# Designing a nanobody against TrmO

The target is the tRNA (N6-threonylcarbamoyladenosine(37)-N6)-methyltransferase TrmO, from the Terrabacteria group.

Target sequence: MDILMKPIGYIQSPFKEKKHIPKQATISEGISASIQLLNEYEVGIEDIHEGSYGIILFYFHESEGYSLKTISHKTGKMRGIFSTRSPNRPNGIGFSIVKFTKIHGTTIEFQGVDMIDGTPVLDIKPYDEELNPKI

Starting nanobody, numbered sequentially along the chain: QVQLQESGGGLVQAGGSLRLSCAASGTADRVEESGWYRQAPGKQREWVAGIASDGRTSYADFVKGRFTISRDNAKNTVFLQMNSLKPEDTAVYYCNRLVWLDGPFVRPWGKGTQVTVSS

Every structure and binding outcome here comes from computation rather than experiment.

## Step 1: D54N, R56F and L98F

The starting nanobody, our first template, receives D54N and R56F in CDR2 and L98F in CDR3. Together they are predicted to impair binding severely.

In the template, binder D54 forms a salt bridge with target K6, binder R56 forms another with target E40, and binder L98 rests against target Q36. The changes remove both charges and enlarge the leucine. Either could be costly, but the variant cannot be placed reliably on the target, so its contacts are unknown. The template stays.

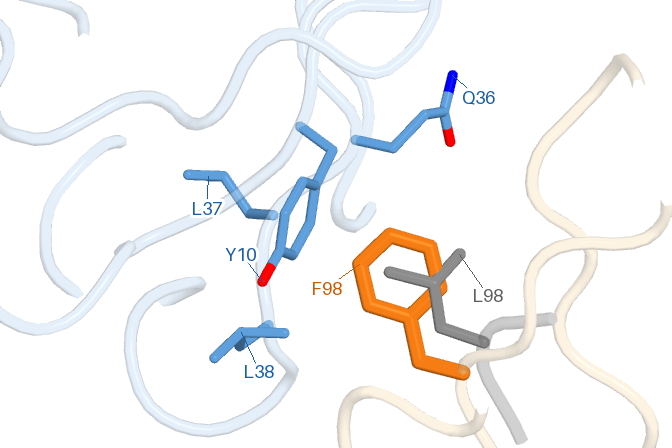
L98F near target Y10, Q36, L37 and L38, with the old side chain in gray, the new one in orange and target residues in blue. In every panel, a dashed line is a polar contact in that particular model; the text goes by what most predictions agree on, which may be fewer bonds.

## Step 2: G50N

The single CDR2 change G50N is predicted to improve binding.

Glycine has no side chain and makes no lasting contact here. Asparagine adds a short amide that hydrogen bonds to target N39. Amides pair well because each can both donate and accept hydrogen bonds. Binder E33 also gains a hydrogen bond to target N39, while binder S58 loses its packing against target E40. The richer network around N39 probably explains the gain, and G50N enters the template.

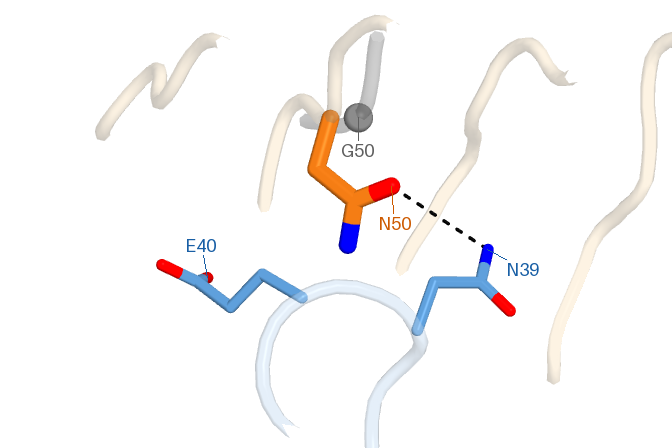
G50N beside target N39 and E40.

## Step 3: E32Y and E33D

With E32Y and E33D in CDR1, the nanobody is expected to be a much stronger binder.

At binder position 32, glutamate touches target Y10 and hydrogen bonds to it. Tyrosine gives up the bond but offers one aromatic ring to another. At position 33, the shorter aspartate keeps the contact with target L38 and the hydrogen bond to the backbone of target N39, while dropping glutamate's other contacts with N39.

Nearby, binder N50 now lies against target N39 and bonds to E40, and binder S58 regains its packing there. A shorter acid may leave its neighbors room to settle, though the two changes cannot be credited separately. Both are carried forward.

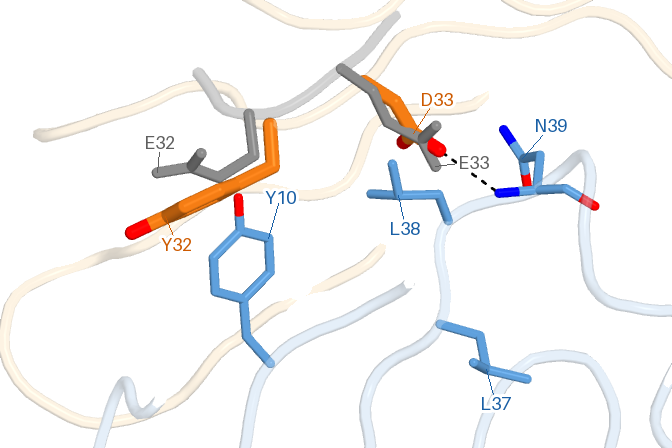
E32Y and E33D with target Y10, L37, L38 and N39.

## Step 4: A52V, W100R and P104K

Combining A52V in CDR2 with W100R and P104K in CDR3 is expected to help.

Binder V52 reaches target L38, a hydrophobic contact that alanine does not make. At position 100, a tryptophan leaning on target D117 gives way to an arginine that forms a salt bridge with it, although the positive target K16 is also close. Position 104 only grazes target Q12 before and after, and binder F105 loses contact with target I11. The valine and the salt bridge are plausible contributors, but neither is tested alone. All three changes join the template.

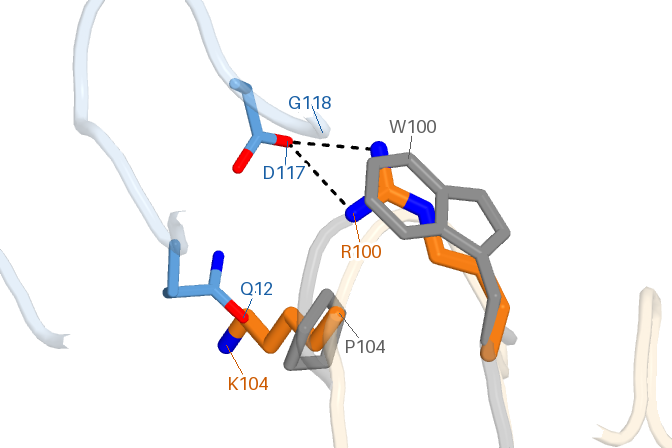
W100R and P104K with target Q12, D117 and G118.

## Step 5: D33V, N50H and G103K

D33V, N50H and G103K, one in each CDR, are expected to hurt badly.

No dependable complex emerges, so we can reason only from the template. Valine cannot reproduce the side-chain hydrogen bond from binder D33 to the backbone of target N39, and a histidine ring may not fit where binder N50 bonds to target N39 and E40. Lysine adds bulk and charge where G103 skims target Q12, K16 and D117. None of the changes is kept.

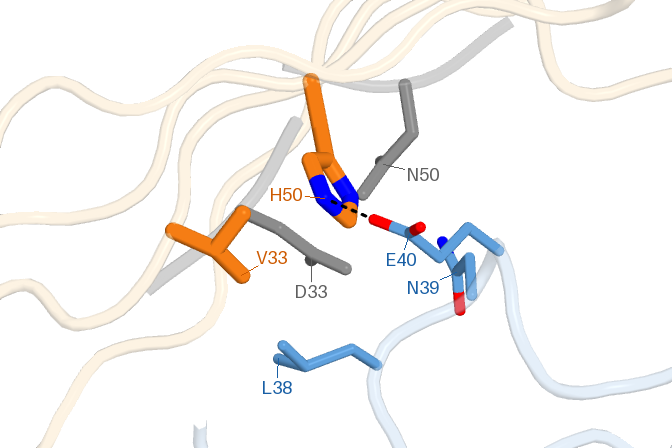
N50H and D33V near target L38, N39 and E40.

## Step 6: L98P

On its own, L98P in CDR3 is predicted to impair binding greatly.

Leucine lies against target Q36, whereas proline touches target N39 instead. Binder N50 loses its packing with N39 and its hydrogen bond to target E40, and binder R56 no longer rests on target K6. New hydrogen bonds from binder R30 to target Y10 and from binder R107 to target Q36 do not compensate. Proline restricts the backbone, so it may disturb the loop as well as remove a useful side chain. The template keeps L98.

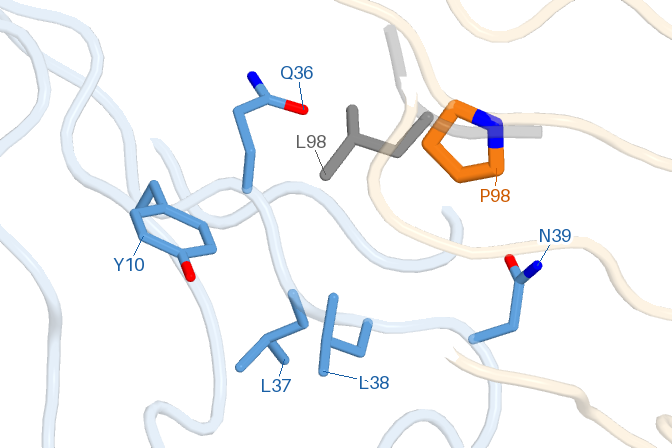
L98P among target Y10, Q36, L37, L38 and N39.

## Step 7: Y32I, S58M and F105V

A variant carrying Y32I, S58M and F105V is expected to be a far weaker binder.

Binder I32 still touches target Y10, and M58 still touches target E40, though without serine's hydrogen bond. In CDR3, the F105 ring spans target Y10, Q12, Q36 and G118. Valine retains only the Q36 contact and the hydrogen bond from its own backbone to Q12, and the nanobody shifts on the target. Losing the ring's broad coverage is a likely cause, but the other changes may share the blame. All three are dropped.

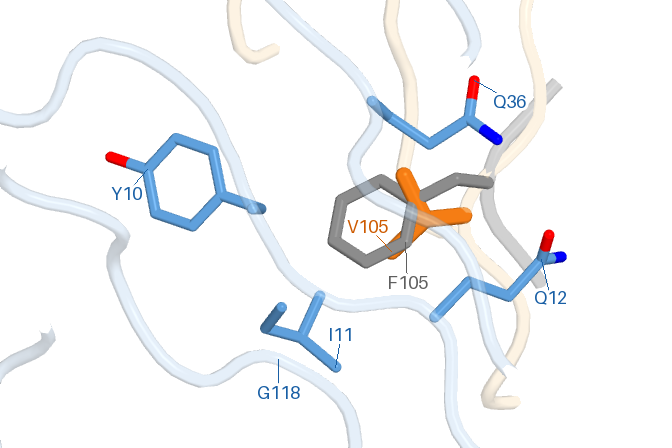
F105V with target Y10, I11, Q12, Q36 and G118.

## Step 8: S34T and R100H

S34T in CDR1 and R100H in CDR3 leave predicted binding about the same.

Binder position 34 hardly reaches target N39 with either side chain. Histidine at 100 replaces the salt bridge to target D117 with a hydrogen bond, and also removes the like-charge pairing with target K16. These effects may cancel, which suggests that a full positive charge is not essential here. The template retains S34 and R100.

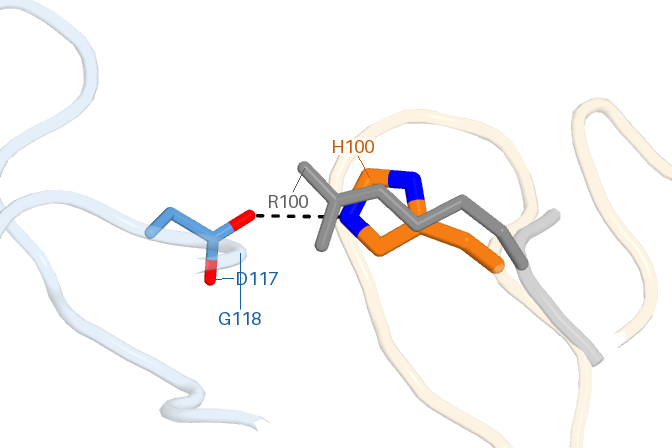
R100H beside target D117 and G118.

## Step 9: N50G and F105I

Pairing N50G with F105I is predicted to impair binding sharply.

The return to glycine removes the hydrogen bonds from binder position 50 to target N39 and E40. Isoleucine at 105 merely brushes target Q12 and Q36, so a hydrophobic side chain alone does not reproduce the ring's contacts. The nanobody moves, and binder Y37, N96 and R107 all lose their hydrogen bonds to target N39. Weakening two parts of the interface at once appears to unsettle the rest. The template is unchanged.

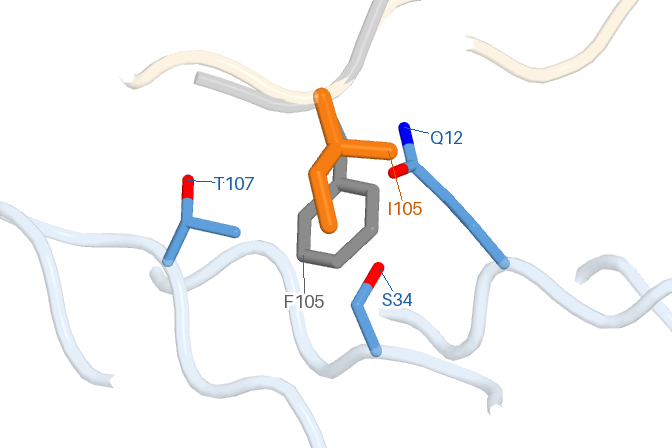
F105I with target Q12, S34 and T107, the old binder laid onto the new pose.

## Step 10: N50Y and G103N

Together, N50Y and G103N are expected to hurt a great deal.

Binder Y50 lies against target N39 and E40 and bonds to the N39 backbone, but lacks asparagine's hydrogen bond to E40. Binder W47, in the framework, loses contact with both residues, and binder S58 loses its bond to E40, although D33 gains a contact with N39. Position 103 remains at the fringe of the interface. The large ring probably crowds its neighbors, but its effect is not isolated. Neither change is adopted.

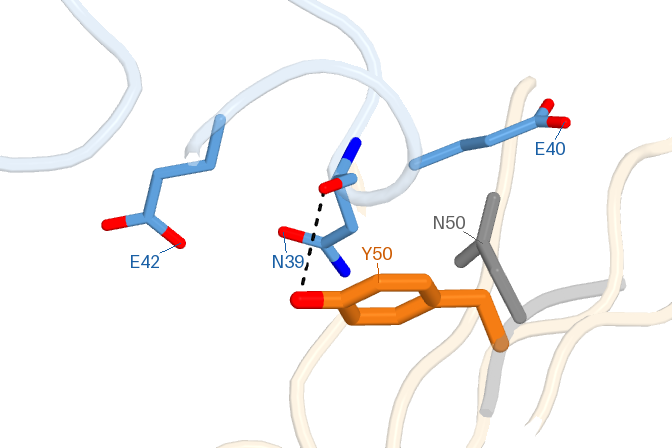
N50Y with target N39, E40 and E42.

## Step 11: S58P

The CDR2 change S58P is expected to make little difference to binding.

Proline stays in contact with target E40 but has no hydroxyl to bond with it. Elsewhere, binder R56 gains a hydrogen bond to target Y41, while binder D33 comes near the like charge of E40. The serine's bond seems dispensable, or else its loss is offset. S58 stays in the template.

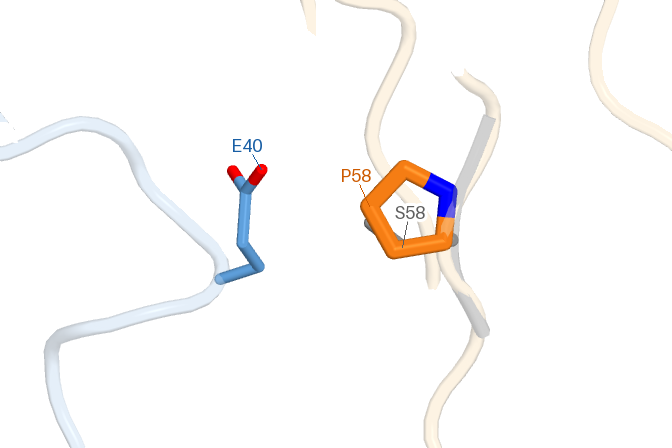
S58P next to target E40.

## Step 12: G35R

With G35R in CDR1, we expect a much weaker binder.

Binder G35 sits just within reach of target N39, which is already surrounded by binder Y37, W47, N50, N96 and R107. The variant has no trustworthy bound structure, but a reasonable inference is that a long, charged side chain cannot fit into this crowded spot. Glycine is retained.

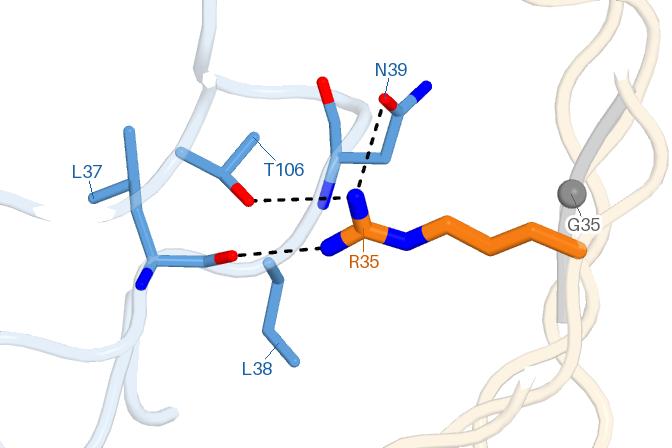
G35R near target L37, L38, N39 and T106.

## Step 13: N50T, L98Y and R107T

The combination of N50T, L98Y and R107T is predicted to impair binding heavily.

In the template, R107 of CDR3 hydrogen bonds to target N39, T106 and the backbone of L37. Threonine is probably too short to span them. At binder position 50 it also lacks the amide that links target N39 and E40, while tyrosine at 98 adds bulk beside target Q36. The variant's placement is too uncertain to show which matters most, and the template stands.

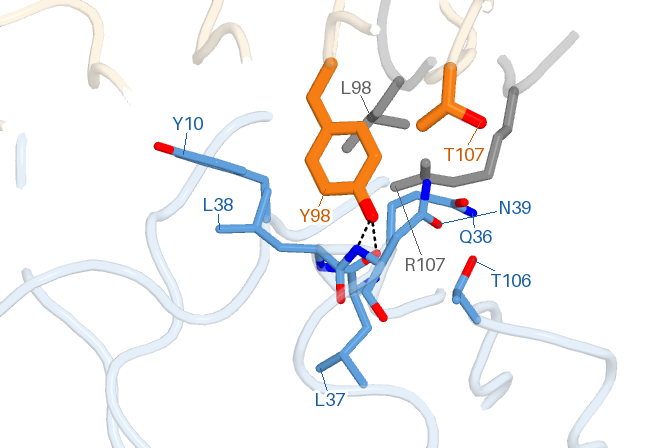
L98Y and R107T with target Y10, Q36, L37, L38, N39 and T106.

## Step 14: D33T, R100D and F105N

Introducing D33T, R100D and F105N is expected to hurt severely.

The new contacts cannot be modelled with confidence, but the old ones suggest reasons. Aspartate at binder position 100 would face target D117 with a like charge in place of a salt bridge. Asparagine at 105 is small and polar where a broad ring lay, and threonine at 33 may not reach the backbone of target N39. These changes are discarded.

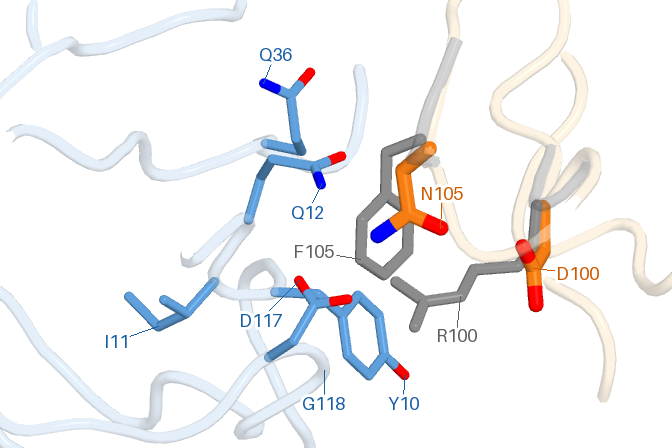
F105N and R100D with target Y10, I11, Q12, Q36, D117 and G118, the variant laid onto the template's pose.

## Step 15: N50F, F105V and R107L

A far weaker binder is expected from N50F, F105V and R107L.

Binder N50 and R107 both hydrogen bond to target N39, and their nonpolar replacements cannot do so through their side chains. Burying an amide without partners is generally costly, and valine also shrinks the surface that position 105 offers. With no reliable complex, these explanations remain inferences. We keep the template.

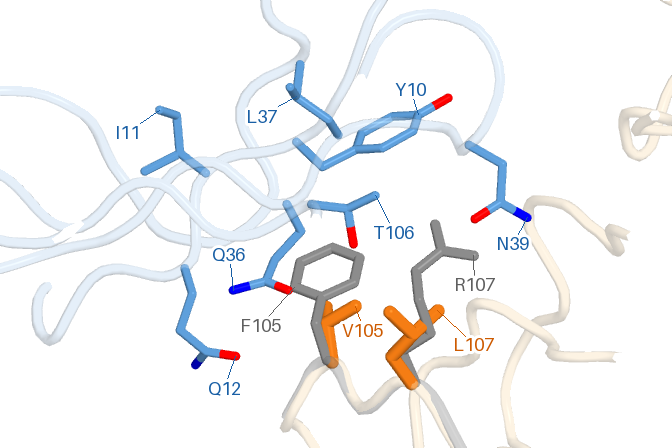
F105V and R107L with target Y10, I11, Q12, Q36, L37, N39 and T106, the variant laid onto the template's pose.

## Step 16: L98W

The lone CDR3 change L98W is predicted to impair binding.

Where leucine touches target Q36, tryptophan also reaches G9, Y10, L37 and L38. Binder R30 and D33 gain hydrogen bonds to target Y10 and N39, respectively. However, binder F105 loses its backbone bond to target Q12 and its contact with G118, and binder R56 stops resting on target K6. The larger ring seems to win its contacts at the expense of better ones. L98 remains.

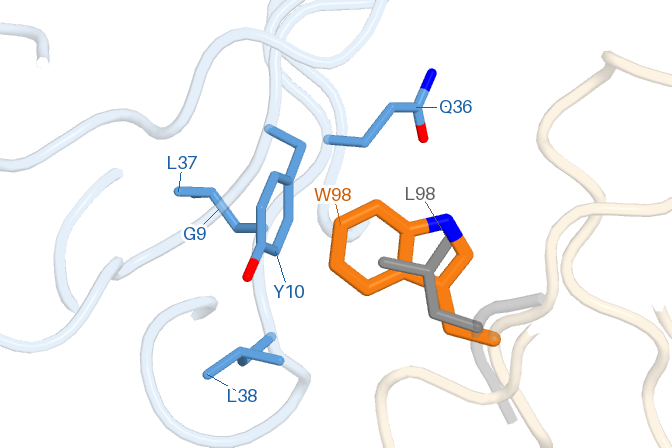
L98W among target G9, Y10, Q36, L37 and L38.

## The best design

The best design overall is the template formed in step 4, carrying E32Y, E33D, G50N, A52V, W100R and P104K. It is expected to be a much stronger binder than the starting nanobody, and its interface is predicted with confidence.

Final sequence: QVQLQESGGGLVQAGGSLRLSCAASGTADRVYDSGWYRQAPGKQREWVANIVSDGRTSYADFVKGRFTISRDNAKNTVFLQMNSLKPEDTAVYYCNRLVRLDGKFVRPWGKGTQVTVSS

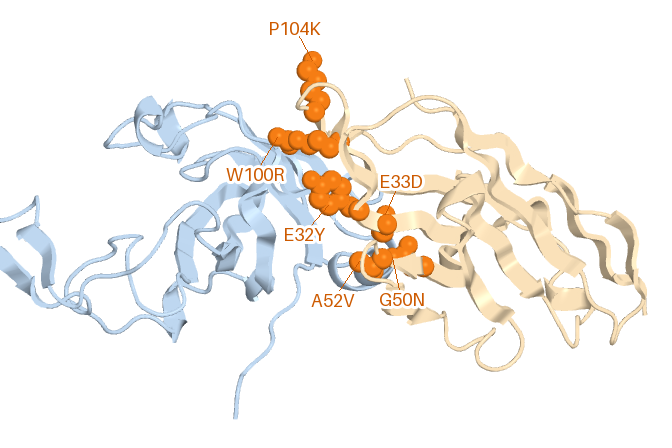
The whole final complex, with the target in pale blue, the binder in pale orange and the side chains that differ from the start as orange spheres.

## What this target wants from a binder

The predictions favor a close-fitting polar network around target N39 and E40. Binder D33, Y37, N50, N96 and R107 supply hydrogen bonds, and W47 lies alongside. Asparagine is the preferred residue at 50, and its gain over glycine is the only one traced to a single change. The long arginine at 107 also reaches target L37 and T106.

Around this core, the favored design sets Y32 against target Y10, a small hydrophobic V52 against target L38, and L98 against target Q36. The F105 ring covers target Y10, Q12, Q36 and G118. Every variant lacking it fares much worse, although each also carries other changes. Opposite target D117, either arginine or histidine appears suitable at binder position 100, and position 58 accepts serine or proline.

The predictions argue most directly against arginine at binder position 35 and against proline or tryptophan at 98. Combined changes also caution against rings at 50, smaller side chains at 105 or 107, loss of the acid at 33 and a negative charge at 100. Overall, they favor side chains that add a well-matched contact while leaving the network around target N39 intact.